Interviewer: A phenylalanine in one of the target's loops lies amid a cluster of side chains from our 78-residue minibinder. The target is a thioredoxin domain-containing protein from Rhodosorus marinus, or possibly one domain of it.

The target sequence is MYSFVNGVGFESRRGGVAKRERRARFTVVEAVRSLKDADFEESVLKAEKPVLVDFYATWCGPCKLLSPLVDWAGREYKDSLEVYKVNIDEETEYVKMFNISALPHLVLFHNGKDKMHVTGLLKKGELAKQLEEHLQN

The starting binder is QENYKKYEEFLKEIDEEDKPFAEEFLNLLKEFKKTKMPIEDKYEYIAAFIETKFEDLDEEEKKKYEKMLKEIAKEMLQ

Predicted structure:
Amino acid sequence: MYSFVNGVGFESRRGGVAKRERRARFTVVEAVRSLKDADFEESVLKAEKPVLVDFYATWCGPCKLLSPLVDWAGREYKDSLEVYKVNIDEETEYVKMFNISALPHLVLFHNGKDKMHVTGLLKKGELAKQLEEHLQN
Amino acid sequence: QENYKKYEEFLKEIDEEDKPFAEEFLNLLKEFKKTKMPIEDKYEYIAAFIETKFEDLDEEEKKKYEKMLKEIAKEMLQ
């Protein structure tokens, strides 16, 4: 396991008169909220908008790869879609209810029903196409 | 190692407030390195990651940093 991040020096841009105070330019605006079993019914099943749920685990390498696309979808479709993520090691009730048996696993919910299931990795264009088909219909 | 040169250059370009992003990006690249998939597909995911992380950048700065981050990815994944 590489730990080069811990061994790579970070440098402050202190010095001279031109140092400026600035906010982080690469901060994450959390587009995707973590969801607990206790909140699933209200946030997902009773939601007025369609809801995309990313079922993941911290040990799942491919889940880490998919996460940026899920974040992107939350931003791109913010007016027509709600997006949440569920850690399957911490939250088990709805994982069992919707038969989440392989990771990563995306489910689109609308009107209390699971409209779409995708397992495994997919490309940005493929995710966009699938979402738009359901959001238009 | 040699495949970290552009990452180290990026670290010199960014402020302390952006170091957590740099760590997140490096960890993502390490995960891609372990993943068997075509390189062009890896770049598509990386582009999506980058697209979601620019809050206070104009289009010209975005292009600059996108190029830098993609070059880091190329160095580490090829």

What surrounds that ring?

Designer: That is target Phe26, met by binder Phe10, Ile14, Asp18, Phe21, Phe54 and Tyr65. The binder's second and third helices also cover a helical surface around target Leu65, Pro68 and Leu69. All structures and outcomes here are predicted, and none is measured. Each round is compared with the baseline, the best design so far.

Interviewer: The first round changes binder Asp18 to Glu and Phe21 to Ala. Both touch target Phe26, and Asp18 also meets Ala24 and hydrogen-bonds to the Phe26 backbone. What happens?

Designer: The pair is computed to be strongly unfavorable, and the model cannot place the binder reliably. Losing a ring beside Phe26 could leave a cavity, but this round cannot separate the mutations.

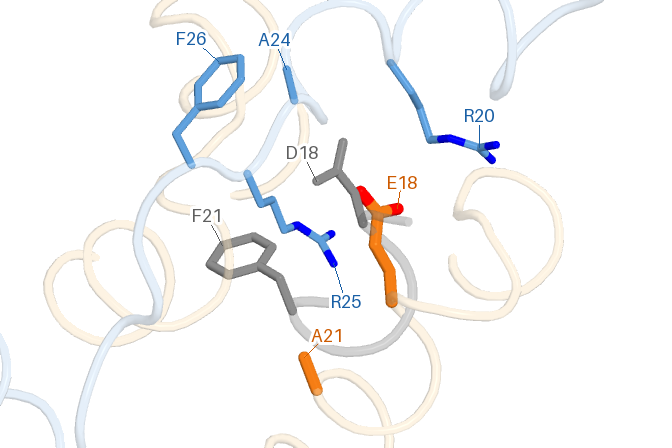
Asp18 to Glu and Phe21 to Ala near target Ala24, Arg25 and Phe26, with old side chains gray, new ones orange and target residues blue. The close-ups each come from a single predicted structure, whose polar contacts are dashed; the description keeps to bonds found in a majority of the models.

Interviewer: Binder Glu44 lies against target Lys123 and Lys124. What about Glu44 to Tyr?

Designer: That design is less likely to bind, by the model, and has no dependable pose. Tyrosine probably suits these lysines poorly because it adds bulk and gives up the negative charge.

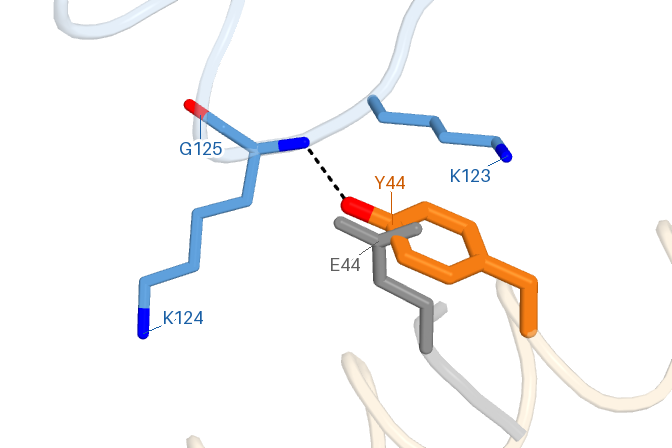
Glu44 to Tyr near target Lys123 and Lys124.

Interviewer: And binder Glu13 to Arg with Lys30 to Glu, where neither holds a lasting target contact?

Designer: The prediction hardly moves. Both new residues also stay clear, although binder Glu17 now reaches target Arg23. The baseline stands.

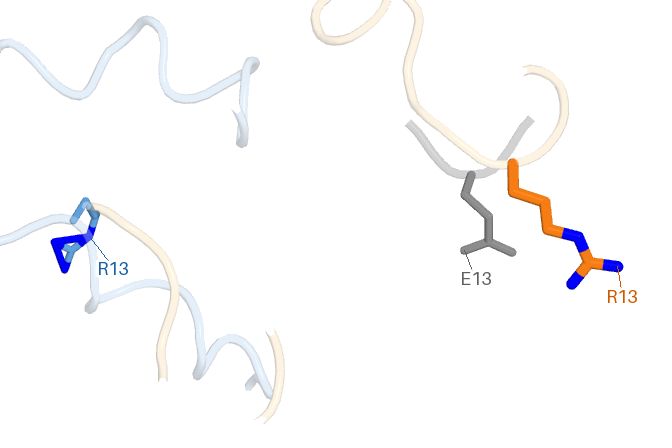
Glu13 to Arg near target Arg13.

Interviewer: Binder Thr52 touches target Asp71, Trp72 and Arg75, and its backbone hydrogen-bonds to Arg75. How does Thr52 to Val fare?

Designer: It is computed to be neutral and is not kept. The pose shifts, leaving valine against Trp72 alone. A better nonpolar match may offset the lost contacts.

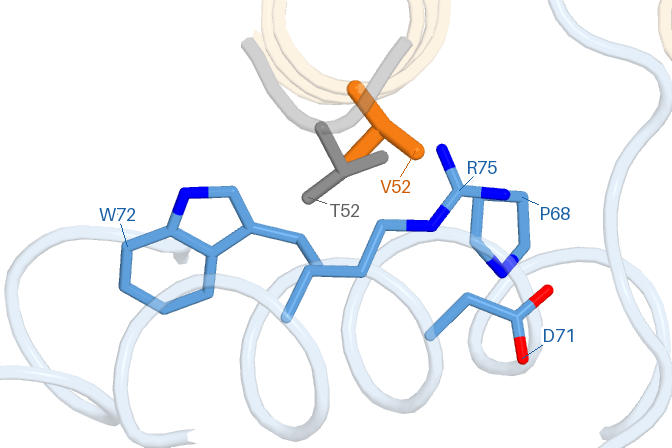
Thr52 to Val near target Asp71, Trp72 and Arg75.

Interviewer: What of binder Glu16 to Arg? The glutamate has no regular partner on the target.

Designer: Binding is about as likely as before, by the model. Arginine finds no partner either, which may be why reversing the charge matters little.

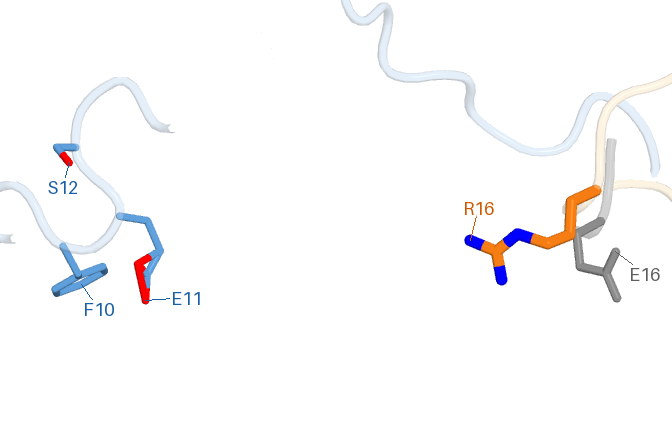
Glu16 to Arg near target Phe10, Glu11 and Ser12.

Interviewer: Back to binder Glu13, off the interface. What does Glu13 to Asp do?

Designer: This too is computed to be neutral. Aspartate stays off the target, and binder Leu28 loses touch with target Leu65 at no evident cost.

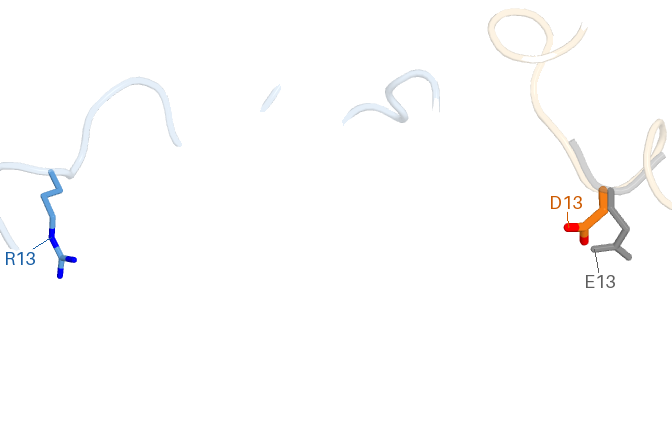
Glu13 to Asp near target Arg13.

Interviewer: Now binder Asp18 to Glu alone, replacing the residue that meets target Ala24 and Phe26.

Designer: The model sees little difference, so we keep aspartate. Glutamate touches Arg25 and Phe26, with its hydrogen bond moving to the Arg25 backbone. The loop seems to accept either acid, which points to Phe21 to Ala as the main problem in the first round.

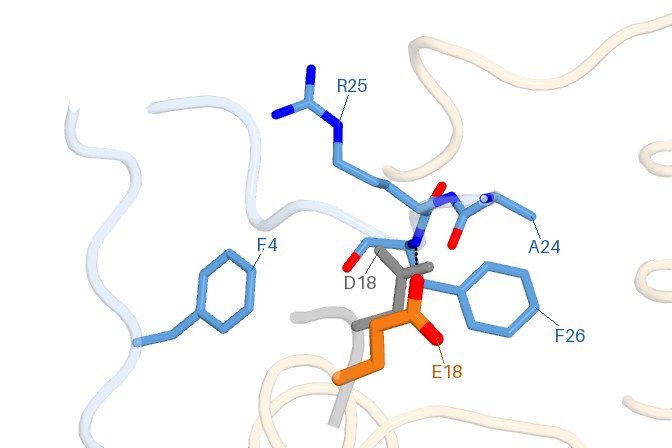
Asp18 to Glu near target Ala24, Arg25 and Phe26.

Interviewer: Binder Lys19 makes no consistent target contact. What about Lys19 to Tyr?

Designer: It is neither more nor less likely to bind, by the model. The ring finds nothing to settle against, so it presumably adds nothing.

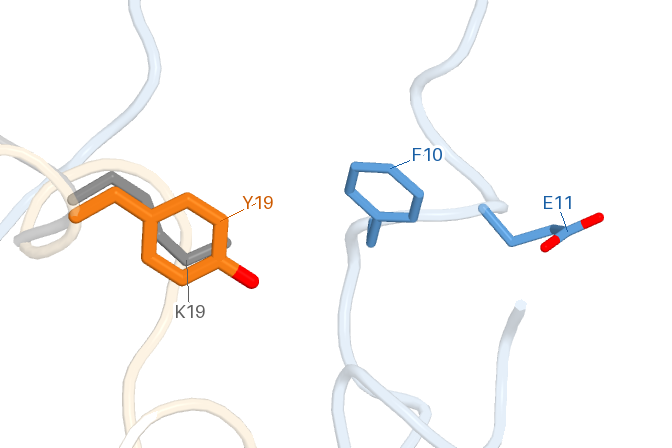
Lys19 to Tyr near target Phe10 and Glu11.

Interviewer: Binder Phe32 rests on target Leu65. What comes of Phe32 to Leu?

Designer: It is computed to be favorable and becomes the baseline. Leucine keeps that contact, while binder Asp18 loses its hydrogen bond to the Phe26 backbone. The contacts don't explain the gain, though a smaller, branched side chain may fit Leu65 more comfortably.

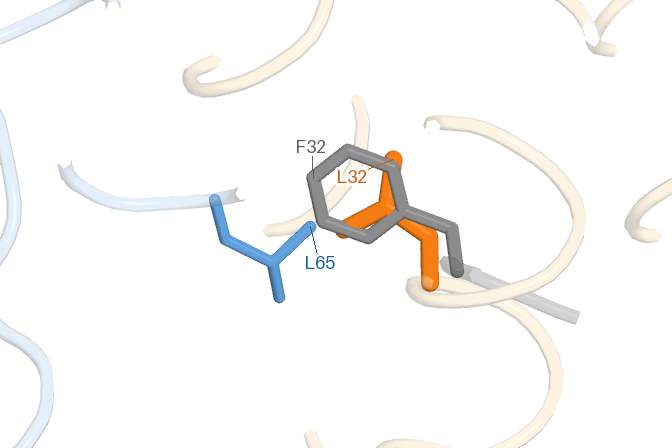
Phe32 to Leu near target Leu65.

Interviewer: The next round pairs binder Glu17 to Leu with Leu32 to Met. Glu17 grazes target Arg23, and Leu32 sits against Leu65.

Designer: Together they make binding less likely, by the model. Yet Leu17 reaches Arg23 and Ala24, Met32 keeps Leu65, binder Asp18 regains its bond to Phe26, and binder Thr52 meets Asp71. Losing an acid near arginines or adding methionine's flexibility could be responsible, but neither is isolated.

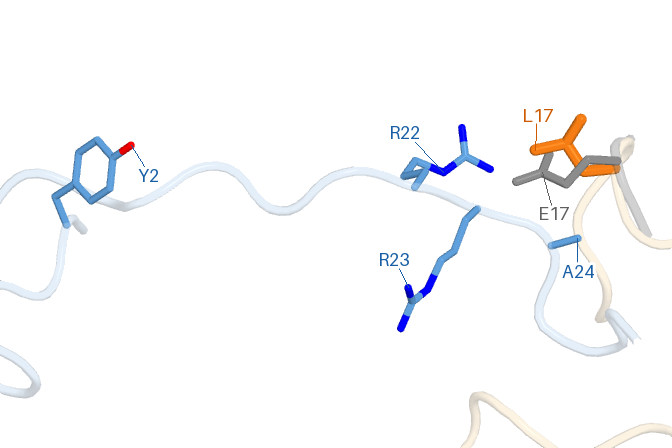
Glu17 to Leu near target Arg22, Arg23 and Ala24.

Interviewer: In this baseline, binder Glu44 touches target Lys123. How about Glu44 to Asp?

Designer: The mutation is computed to be unfavorable. Aspartate keeps the charge but no longer holds on to the target. Taken with the tyrosine result, this suggests the position needs both glutamate's charge and its reach.

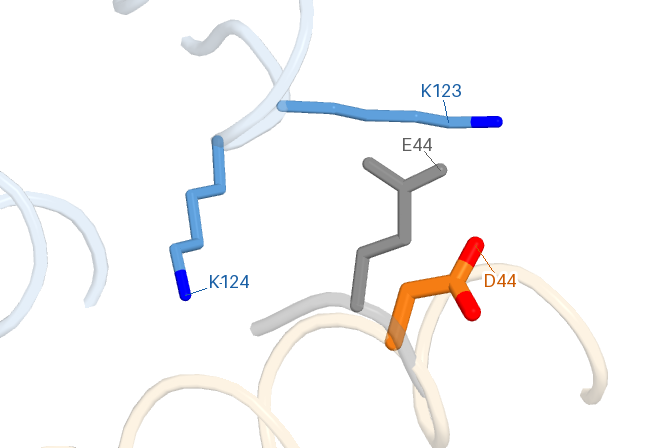
Glu44 to Asp near target Lys123 and Lys124.

Interviewer: Thr52 to Val comes up again, with Leu32 now in the binder and the threonine touching only target Trp72.

Designer: This time the design is more likely to bind, by the model, and we carry it forward. Valine meets Asp71 and Trp72, and its backbone hydrogen-bonds to Arg75, although binder Tyr45 loses Leu121. A methyl in place of a hydroxyl may suit the tryptophan, but the earlier neutral result suggests the benefit depends on how the binder sits.

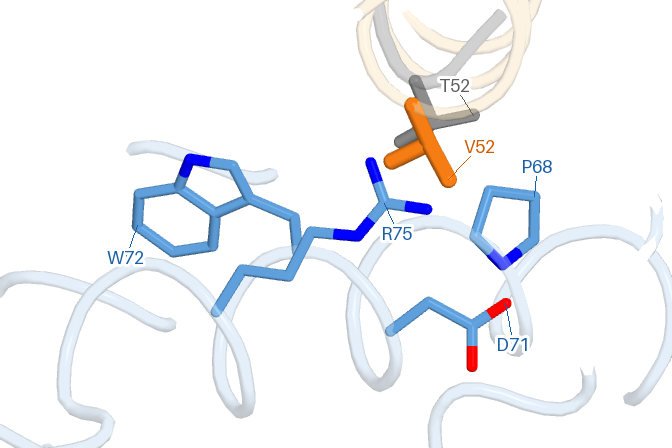
Thr52 to Val near target Pro68, Asp71, Trp72 and Arg75.

Interviewer: What about binder Leu32 to Lys with Ala48 to Thr? Leu32 contacts target Leu65, while Ala48 just brushes Pro68 and Leu69.

Designer: That design is far less likely to bind, by the model, and no trustworthy pose emerges. A charge and a hydroxyl both land by a nonpolar surface, where they would be costly to bury. Either or both could be at fault.

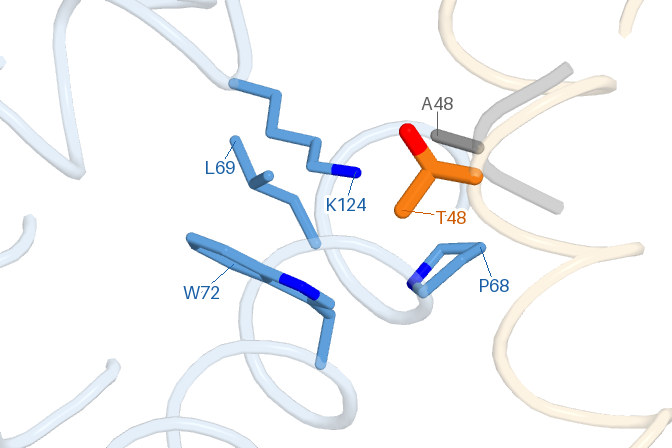
Ala48 to Thr near target Pro68, Leu69 and Trp72.

Interviewer: Binder Phe10 touches target Phe26, and binder Phe49 touches Pro68. What follows from Phe10 to Trp with Phe49 to Gln?

Designer: The combination is computed to be very unfavorable, and the pose moves. Trp10 loses Phe26, as do binder Leu57 and Tyr65. Gln49 only skims Pro68, which binder Ala48 now contacts. Tryptophan may crowd the cluster and glutamine may cover proline poorly, but their shares are unknown.

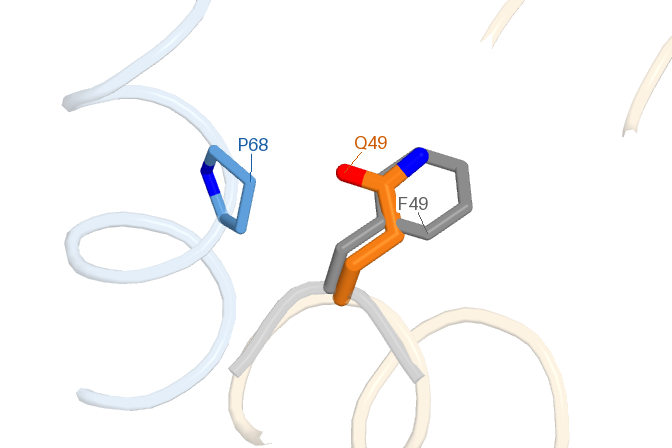
Phe49 to Gln near target Pro68.

Interviewer: Now binder Leu28 to Phe with Thr35 to Gln. Leu28 lies against target Leu65, which Thr35 scarcely reaches.

Designer: These are computed to be favorable together, and both join the baseline. Phe28 spans Lys64, Leu65 and Pro68, while Gln35 extends to Leu65 and Leu121. The larger side chains plausibly fill space around Leu65, though neither can be credited alone.

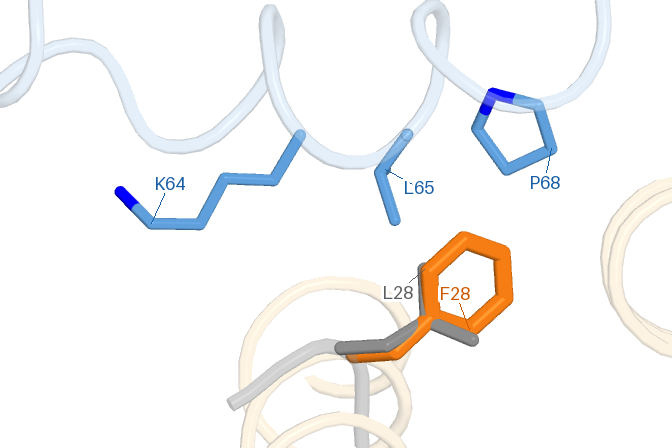
Leu28 to Phe near target Lys64, Leu65 and Pro68.

Interviewer: Binder Phe21 still sits against target Phe26. What does the model make of Phe21 to Met?

Designer: It finds binding less likely. Methionine does not hold Phe26, the pose shifts, and binder Asp18 loses the hydrogen bond it makes to the Arg25 backbone in the baseline. As the alanine round also suggests, a rigid ring seems to matter here.

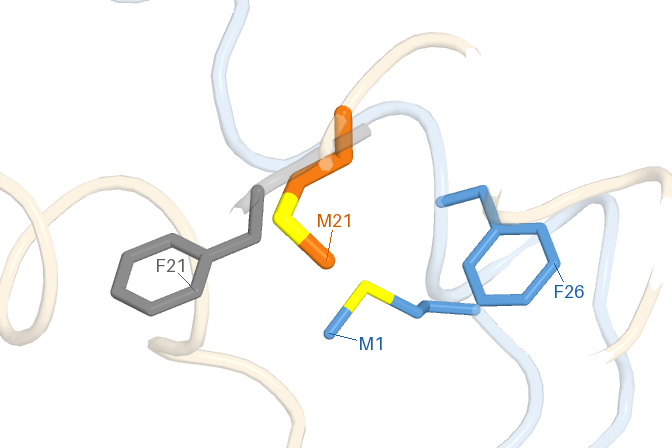
Phe21 to Met near target Phe26.

Interviewer: And binder Glu31 to Asp? The glutamate lies along target Gly61, Pro62 and Leu65.

Designer: That is computed to be heavily unfavorable. Aspartate retains only Leu65. The charge is unchanged, so the likely cause is that the shorter side chain cannot reach Gly61 and Pro62.

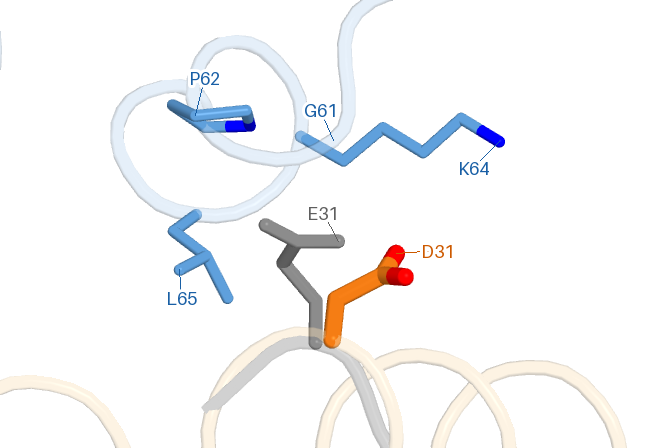
Glu31 to Asp near target Gly61, Pro62 and Leu65.

Interviewer: Binder Ala48 contacts target Leu69. How does Ala48 to Val turn out?

Designer: Binding is about equally likely, by the model, so alanine stays. Valine touches Pro68, Leu69 and Lys124, but the wider contact brings no gain. Since threonine is similar in size, bulk here probably doesn't explain the round that paired it with Lys32.

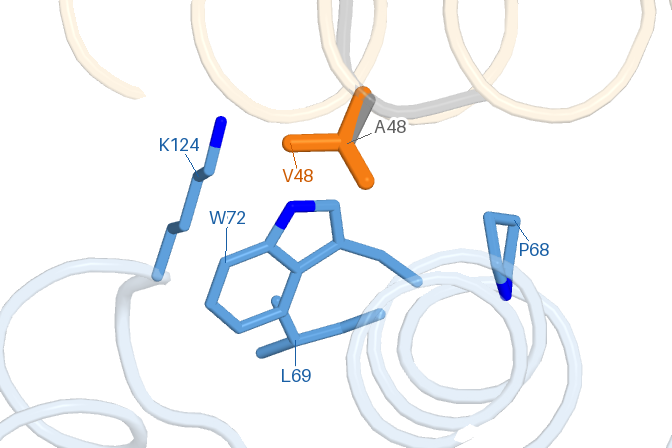
Ala48 to Val near target Pro68, Leu69 and Lys124.

Interviewer: Which design comes out best overall?

Designer: The one carrying Leu28 to Phe, Phe32 to Leu, Thr35 to Gln and Thr52 to Val. It is far more likely to bind than the starting design, by the model, and its interface is predicted with confidence.

Its sequence is QENYKKYEEFLKEIDEEDKPFAEEFLNFLKELKKQKMPIEDKYEYIAAFIEVKFEDLDEEEKKKYEKMLKEIAKEMLQ

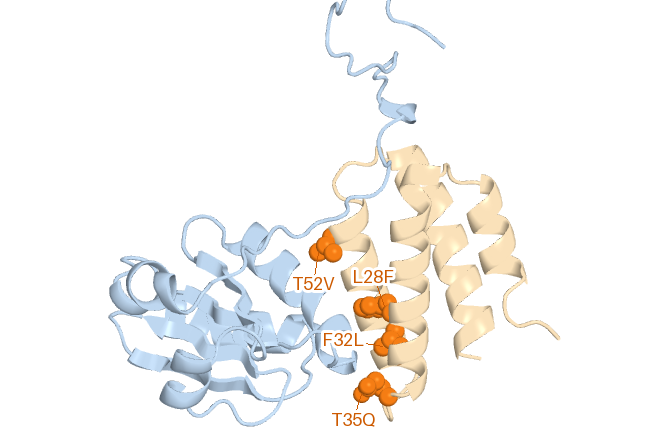
The final complex, with the target pale blue, the binder pale orange and the side chains that differ from the start as orange spheres.

Interviewer: So what does this target want from a binder?

Designer: The predictions favor an aromatic cluster around target Phe26, including binder Phe21 and probably Phe10, with an acid at binder position 18 bonding to the loop's backbone. Over target Leu65 and Pro68, they favor Leu32 and the pairing of Phe28 with Gln35, with Phe49 retained. Small nonpolar side chains suit binder position 48 by target Leu69, and Val52 suits Trp72 once Leu32 is present.

They also favor full-length glutamates at binder positions 31 and 44, the first reaching target Gly61 and Pro62, the second forming a salt bridge with Lys123. Binder Asp41, Glu51 and Glu55 pair with target Lys123, Lys124 and Arg75 respectively, though no round tests them.

Binder positions 13, 16, 19 and 30 seem to offer little. The predictions argue against shortening those glutamates, putting tyrosine at 44 or removing the ring at 21, and, less certainly, against burying charged or polar groups at positions 32, 48 and 49.